# Shaping a minibinder against a Streptomyces kinase domain

An arginine stood on a strand of our target, its charged tip reaching out beside a patch of hydrophobic side chains. What should a binder set against such a mixed surface? The target was a protein kinase domain-containing protein from Streptomyces gelaticus, possibly just one domain of it.

Target sequence: MAGARVQALSGDDPRFLGPYRLIGRLASGGMGRIYLAVGGGRGAEQDAVELVAVKTLLAEGEITETDRRRFAREVQLAQRIDSVHTARVRNSDPAAPRPWMAIDYIAAPPLSELVRTCGVLPASAVRWVAAGTAEALVTLHREGIVHRDVKPQNVLLPLEGPRVIDFG

The starting minibinder, 84 residues long: PSYYERFTDLLQKFAINLYNSEIEDTLDEIRNFFVELLDEVKDEDVKEKIESLRSDFEIYVDEEDFDKIRDVLLELGKVVKRNF

Structure prediction before any mutation:
């Protein structure tokens, strides 16, 4: 089974967020959208060409000050985490007119998609997913972060081990 | 449009069409882009790099290894950005 589907951009999507050219949609939610993007690294890495996931606030109208503070807090929390079981922050600008955060792109399906397409997982796979998810949660708890919405949509399954996302 | 802009348009098509029937047309567009770059480039070291990437691309296409195809494309992007 191939990884998560990338959807085409529409006319209401920006072309860029910071240094990143947007090339597709990965997810949309109530207050946010996640894009697949390509761009260079920070500072002196002007020739870098990397894929990232860019999370931003989705608003038809004004982005409220409350929304901006919540997004900035999410960025700060995510920046404290450096674990093989989470997505790492590469760059961010929570103060931009449209705030954004670039994180590792994980070219792997969420657990929810794997179960939908393949059905019940064998016990060894369940243990592997559970172990990796638990390790991610231990890391978050050490940083004082409580993930309140651990669900199959928030666990990605690259070959290196499960990665927990969306914990702010 | 610049060669890098054309590269990013192709990368976009690859990402969007990865799981639908248009992937084969997208792979053909990428092949044509390789040919165009090789016809344009004058530096022999850059030409050898592009030829190596083209060879790797075809191996990974035959293997249906889309993660490795993506990695080849990102390396091609660096070459295009630097030299074109």
């Amino acid at each position: 089974m191939a990884g998560a589907r990338v959807q085409a951009l529409s006319g209401d999507d920006p072309r860029f967020l910071g240094p990143y050219r947007l090339i597709g949609r990965l997810a949309s939610g109530g207050m946010g959208r996640i894009y697949l993007a390509v761009g260079g690294g920070r500072g002196a890495e002007q020739d870098a060409v990397e894929l990232v996931a860019v999370k931003t606030l989705l608003a038809e109208g004004e982005i409220t000050e409350t929304d901006r503070r919540r997004f900035a807090r999410e960025v700060q929390l995510a920046q404290r985490i450096d674990s093989v079981h989470t997505a790492r922050v590469r760059n961010s600008d929570p103060a931009a007119p449209r705030p954004w955060m670039a994180i590792d792109y994980i070219a792997a399906p969420p657990l929810s998609e794997l179960v939908r397409t393949c059905g019940v997982l064998p016990a060894s796979a369940v243990r592997w997913v559970a172990a990796g998810t638990a390790e991610a949660l231990v890391t978050l708890h050490r940083e004082g972060i409580v993930h309140r919405d651990v669900k199959p949509q928030n666990v990605l399954l690259p070959l290196e081990g499960p990665r927990v996302i969306d914990f702010g | 449009p610049s060669y890098y802009e054309r590269f990013t348009d192709l990368l976009q098509k690859f990402a969007i069409n990865l799981y639908n029937s248009e992937i084969e047309d997208t792979l053909d567009e990428i092949r044509n882009f390789f040919v165009e770059l090789l016809d344009e480039v004058k530096d022999e070291d850059v030409k050898e790099k592009i030829e190596s990437l083209r060879s790797d691309f075809e191996i990974y296409v035959d293997e249906e290894d889309f993660d490795k195809i993506r990695d080849v494309l990102l390396e091609l992007g660096k070459v295009v950005k630097r030299n074109f």

All the structures and binding effects here were inferred by computation, and none was observed experimentally.

That arginine, target R21, met T8 and D9 on the binder's first helix. The same helix touched target V6, A8, I23, V38 and V49, while the fourth helix reached target Q46, D47, V49 and L51. Each candidate was made from the current lead, initially this starting design.

## 1. A15I + R70K

A15I + R70K gave a poorer predicted binder and was dropped. Binder A15, on the first helix, had rested against target V6, and binder R70, on the fourth, against target L51. The candidate could not be placed reliably on the target. A branched isoleucine may have fitted awkwardly, or lysine may have replaced arginine badly, but we could not separate the two.

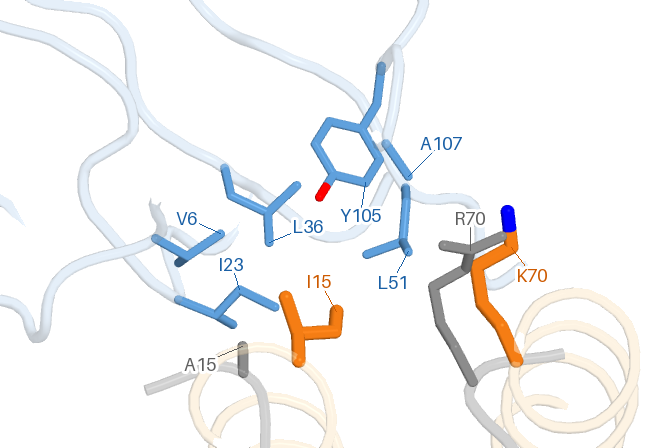
A15I + R70K near target V6, I23, L36 and L51, with old side chains in gray, new ones in orange and target residues in blue. In every panel, a dashed line is a polar contact in that particular model; the text follows the consensus of the predictions, so the two can differ.

## 2. R82K

R82K was predicted to weaken binding, so the starting design stayed. Binder R82, on the fourth helix, had formed a salt bridge with D47 in a target loop, and with lysine the binding arrangement became uncertain. Since the charge was unchanged, arginine's reach or its broad hydrogen-bonding tip probably mattered.

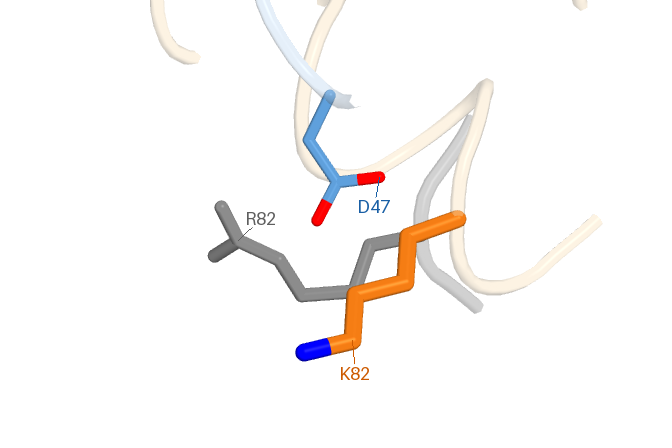
R82K beside target D47.

## 3. T8V

The predicted effect of T8V was positive, and this candidate became the current lead. Binder T8 had leaned on target R21 and hydrogen-bonded to it. Valine, similar in shape but with a methyl for the hydroxyl, gave up that bond, stayed against R21 and also touched target V38. The added nonpolar contact apparently outweighed both that loss and the loss of binder Y19's hydrogen bond to the target G3 backbone.

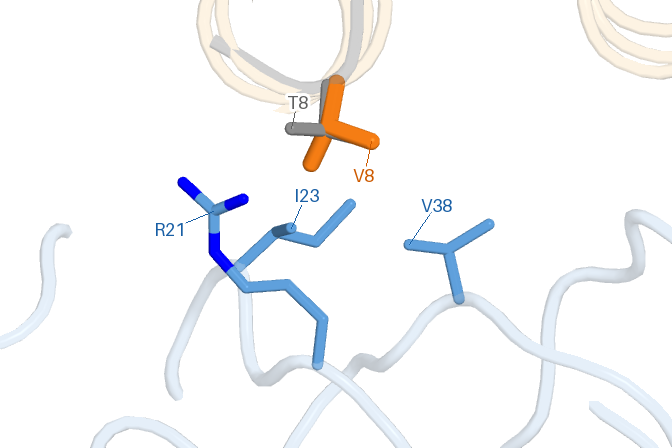
T8V among target R21, I23 and V38.

## 4. Y4V

With Y4V, predicted affinity was far lower than the current lead's. Binder Y4, early in the first helix, had lain against target V49, and the mutant had no dependable placement. Valine was presumably too short to cover what the aromatic ring had covered. Tyrosine stayed.

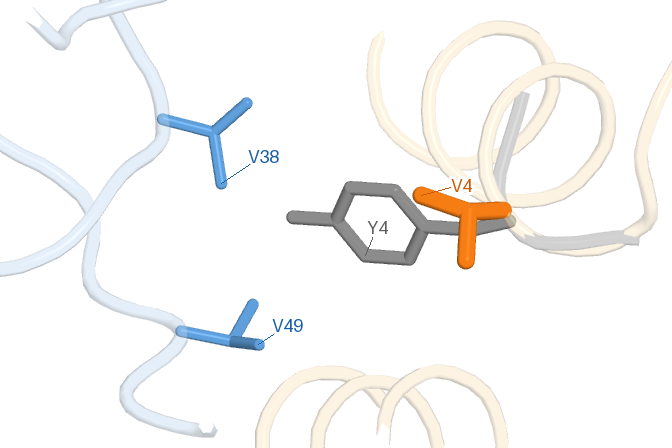
Y4V laid onto the earlier design's pose, near target V38 and V49.

## 5. V8D

V8D was predicted to impair binding severely and was discarded. Binder V8 had touched target R21 and V38, whereas aspartate yielded no trustworthy complex. An acid near an arginine might sound attractive, but here it would probably have been partly buried against hydrophobic surface, where stripping water from a charge is costly.

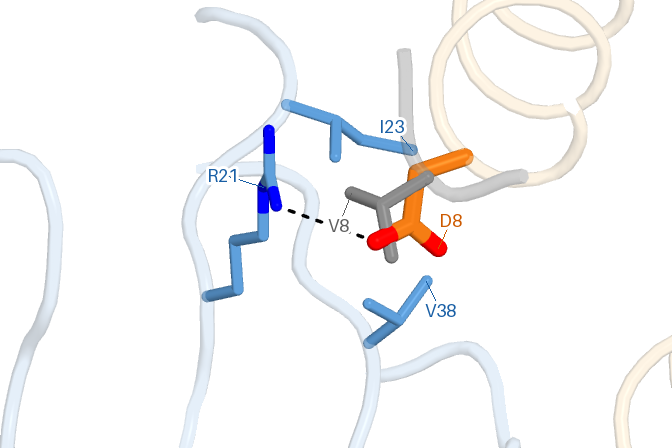
V8D with target R21, I23 and V38.

## 6. D9V + I16T

D9V + I16T made a far poorer predicted binder, and neither mutation was kept. Binder D9 had formed a salt bridge with target R21, and binder I16, farther along the helix, had touched target A8. No clear binding mode emerged. Losing the charge, shrinking the hydrophobic side chain or destabilizing the helix could each have contributed.

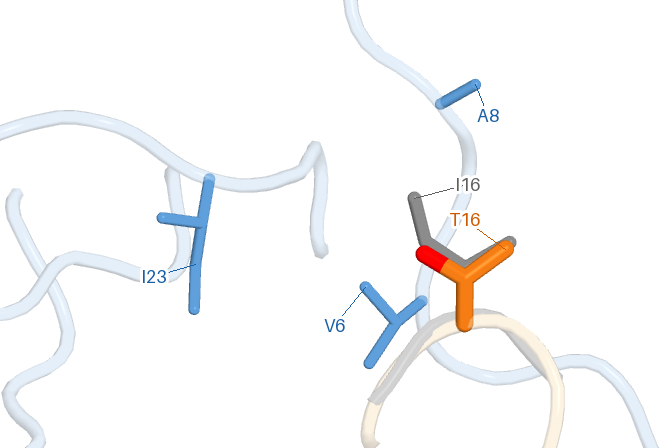
I16T near target V6, A8 and I23, with the candidate overlaid on the earlier design's pose.

## 7. L11N + L74F

The predicted effect of L11N + L74F was strongly negative, so both leucines stayed. Binder L11 had nestled against target I23 and V38, and binder L74, on the fourth helix, against target L51. The new contacts could not be established. Asparagine may have been too polar for that patch, or phenylalanine too bulky for its space.

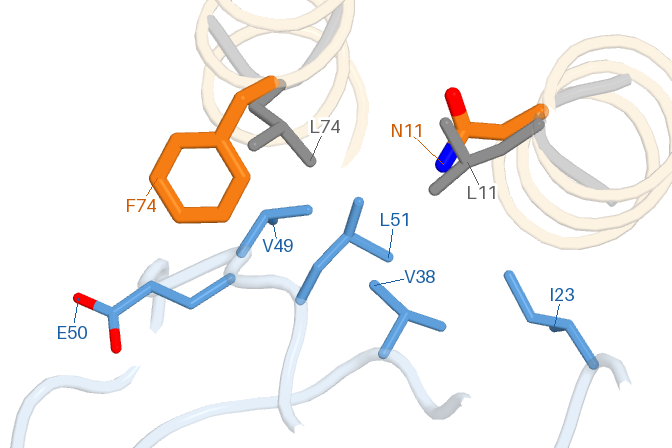
L11N + L74F superimposed on the earlier design's pose, by target I23, V38, V49 and L51.

## 8. E5D

E5D was predicted to strengthen binding, and it joined T8V in the current lead. Binder E5, on the first helix, had made no consistent contact with the target. Aspartate formed a salt bridge with target R21, alongside binder D9. The shorter side chain may have held the same charge in a more useful place.

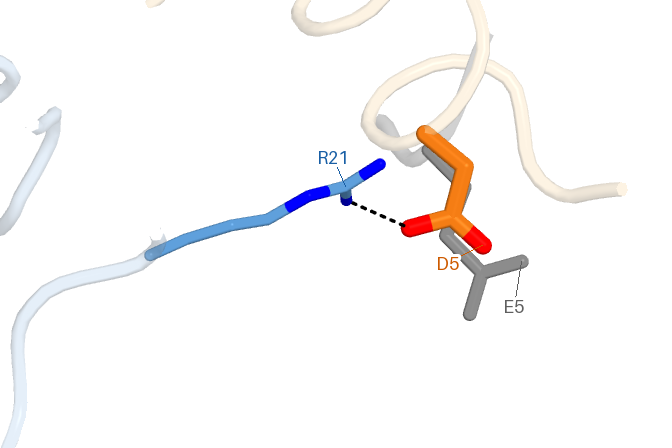
E5D next to target R21.

## 9. D5Y

D5Y sent predicted affinity much lower, and aspartate was retained. Tyrosine could not supply binder D5's salt bridge to target R21, and the docking became uncertain. Yet glutamate had managed without a steady bridge, so the ring's bulk or the loss of negative charge probably added to the damage.

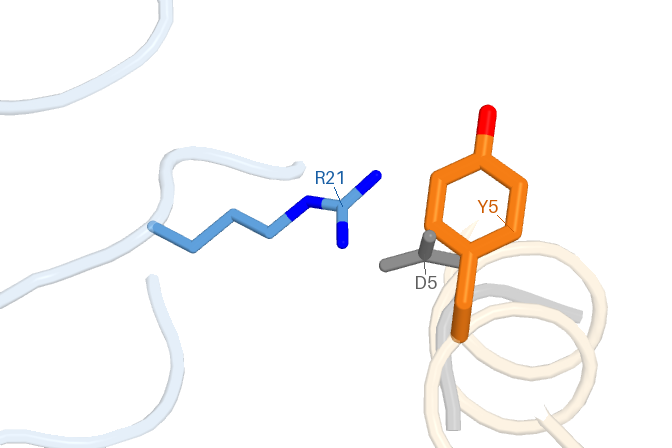
D5Y shown with target R21.

## 10. V8K + L74F

V8K + L74F was predicted to weaken binding greatly and was set aside. Binder V8 had met target R21 and V38, and binder L74 had met target L51, but this candidate found no reliable fit. Lysine plausibly brought a repelling charge close to R21. L74F had now appeared in both this pair and candidate 7, never alone, so its own effect remained unknown.

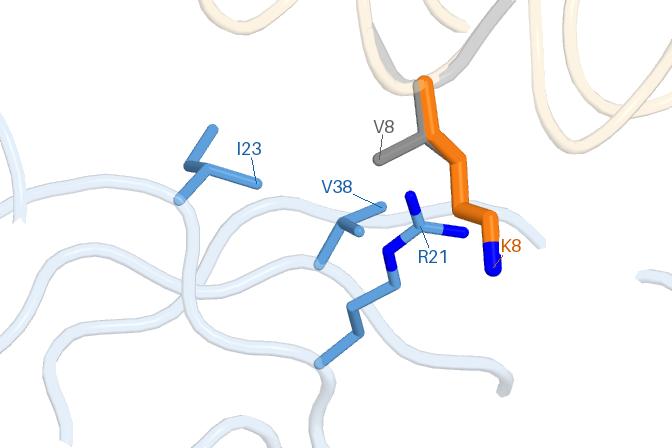
V8K mapped onto the earlier design's pose, beside target R21, I23 and V38.

## 11. Y3P + A15M

Y3P + A15M produced a better predicted binder, and both mutations entered the current lead. Binder position 3 made no lasting target contact as either residue. At position 15, alanine had reached only target V6, while methionine also reached target L36, L51 and Y105. Binder F7 gained contact with target V49 as well.

Flexible, unbranched methionine may have filled a space that alanine left empty and that the isoleucine of candidate 1 could not fit. Still, proline is often comfortable at the start of a helix, and neither mutation could claim the credit alone.

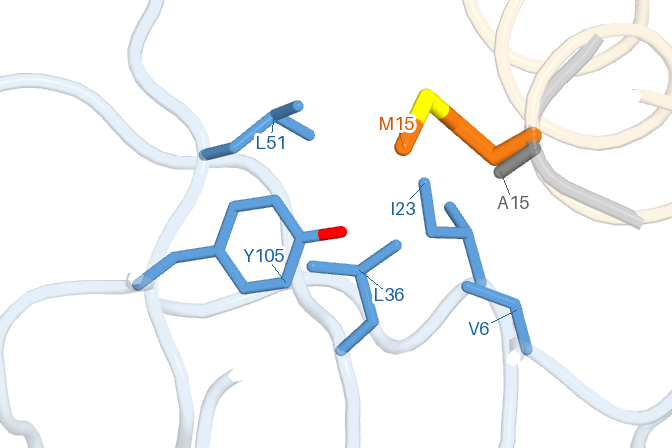
A15M among target V6, I23, L36, L51 and Y105.

## 12. I16Y

Predicted affinity was lower with I16Y, so isoleucine stayed. Binder I16 had touched target A8, and tyrosine kept that contact while adding target Q7 in the same loop. Touching more of the target was evidently not enough, and the contacts did not explain the decline.

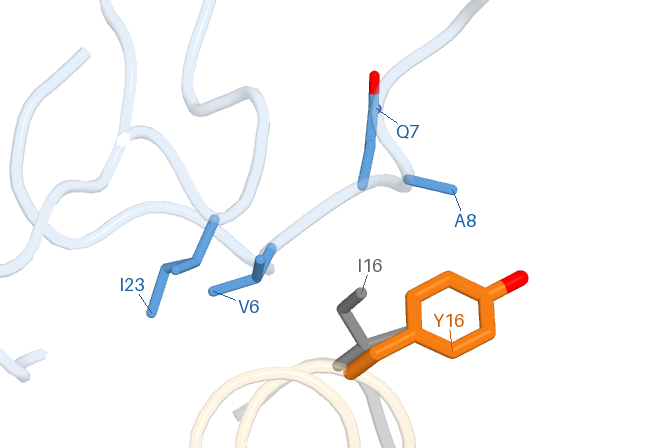
I16Y alongside target V6, Q7, A8 and I23.

## 13. D5E

D5E left predicted binding about the same and was not adopted. Binder D5's salt bridge gave way to a glancing contact between glutamate and target R21. That geometry echoed candidate 8, but reversing the mutation did not reverse the gain. Aspartate's advantage may therefore have been modest, or dependent on the rest of the binder.

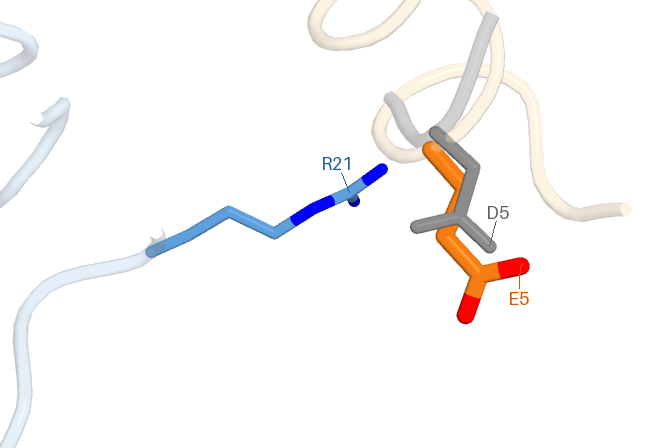
D5E beside target R21.

## 14. Q12R

The predicted effect of Q12R was roughly neutral, and glutamine stayed. In the current lead, Q12 on the first helix lay against target I23 and hydrogen-bonded to its backbone. Arginine kept the contact without the bond. Elsewhere, binder K78 gained target A48, binder V8 and L11 lost target V38, and binder D9 lost its bridge to target R21. Why those losses cost so little was unclear.

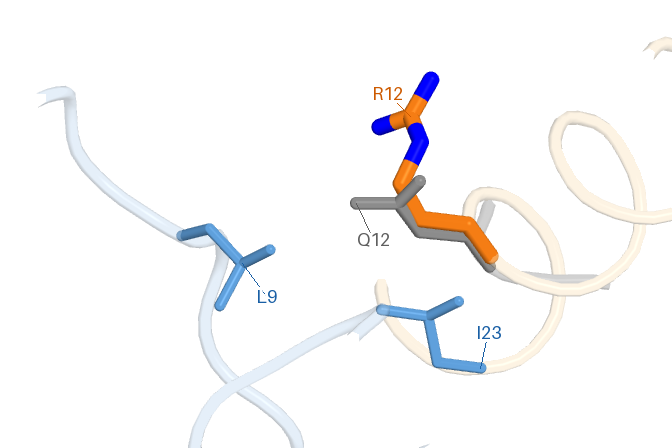
Q12R near target L9 and I23.

## 15. V41A

V41A made no appreciable difference to predicted affinity and was not carried forward. This binder loop position had no stable target contact before or after. Binder M15 lost touch with target V6, and binder Y19 with target R5, suggesting that those particular contacts were dispensable.

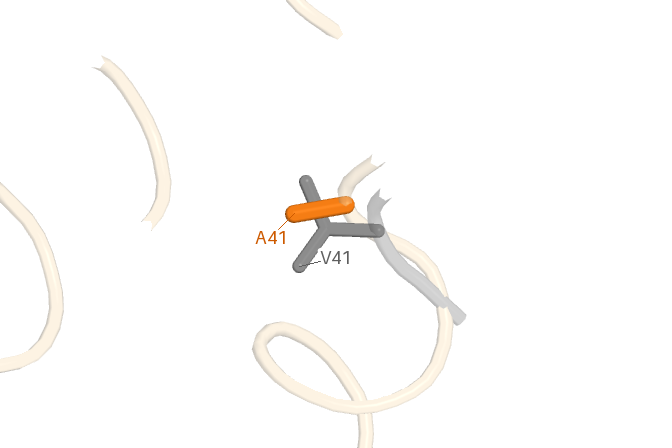
V41A, with no target residue near enough to be drawn.

## 16. L11Y

L11Y was predicted to impair binding sharply, so leucine remained. Binder L11 had fitted against target I23 and V38, and with tyrosine no convincing complex formed. The larger, hydroxyl-tipped ring probably did not suit that space. This mutation came alone, and it supported what candidate 7 could only hint at, a preference for a medium-sized nonpolar side chain.

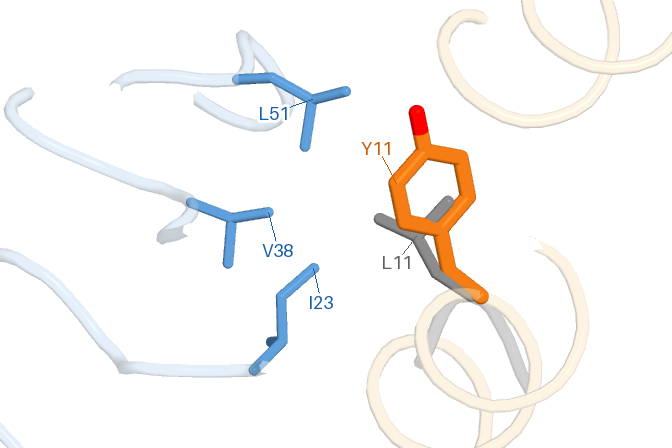
L11Y with target I23, V38 and L51.

## 17. V8E + R70D

V8E + R70D was a much poorer predicted binder and was rejected. Binder V8 had contacted target R21 and V38, and binder R70 target L51, but the mutant's position was unresolved. Both mutations put acids where hydrophobic target residues had been close by. Glutamate may have repeated the trouble with V8D, though R70D could equally have contributed.

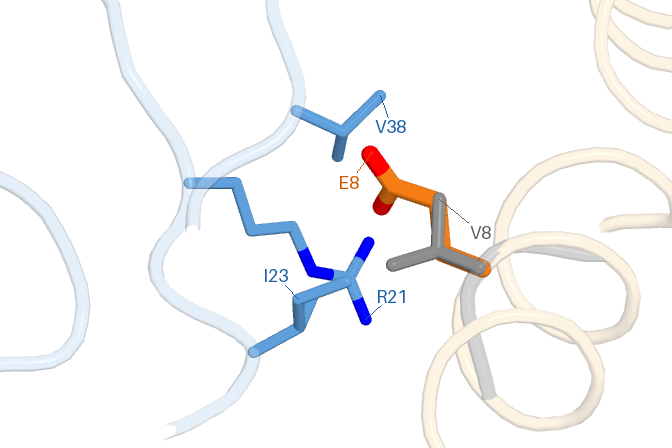
V8E placed on the earlier design's pose, near target R21, I23 and V38.

## 18. E24D

With E24D, predicted binding was essentially unchanged, and the current lead stood. Neither acid at this position on the binder's second helix engaged the target steadily. Binder L11 lost its contact with target V38, at no evident cost.

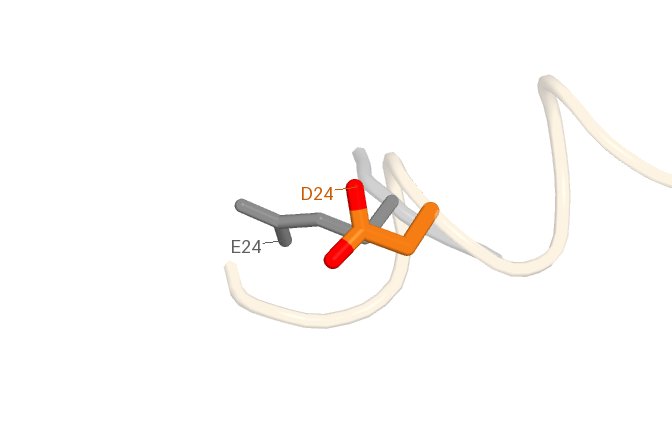
E24D, with no target residue within drawing distance.

## The final design and what this target wanted

The best design overall was candidate 11, carrying Y3P + E5D + T8V + A15M. It was a far better predicted binder than the start, with a confidently modelled interface.

Final sequence: PSPYDRFVDLLQKFMINLYNSEIEDTLDEIRNFFVELLDEVKDEDVKEKIESLRSDFEIYVDEEDFDKIRDVLLELGKVVKRNF

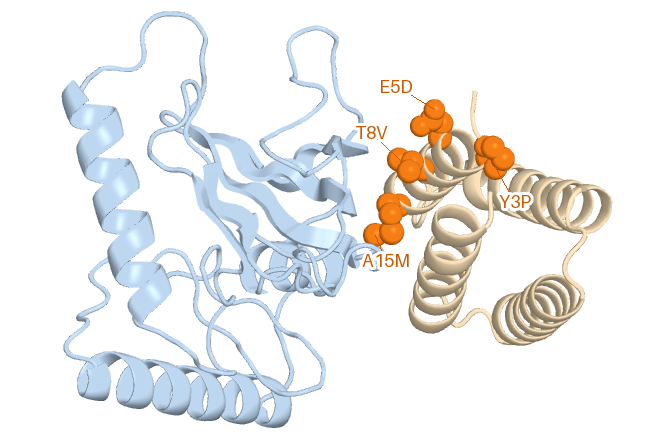
The whole final complex, with the target pale blue, the binder pale orange and the side chains of Y3P + E5D + T8V + A15M as orange spheres.

So what did the predictions favor? Around target R21, they favored acids at binder positions 5 and 9, with a small nonpolar valine at position 8. Over the hydrophobic surface, they favored an aromatic binder Y4 against target V49 and a medium-sized binder L11 against target I23 and V38. Binder I16 suited target A8, and flexible binder M15 spanned target V6, L36, L51 and Y105, though its benefit was seen only together with P3. On the fourth helix, binder R70 and L74 covered target L51, and arginine was preferred to lysine at position 82, opposite target D47.

The predictions argued against charge at binder position 8, most directly aspartate, against shrinking position 4 to valine, and against tyrosine at positions 5, 11 and 16. Above all, they favored nonpolar side chains sized to the hydrophobic patch, with charges placed where they could reach a partner.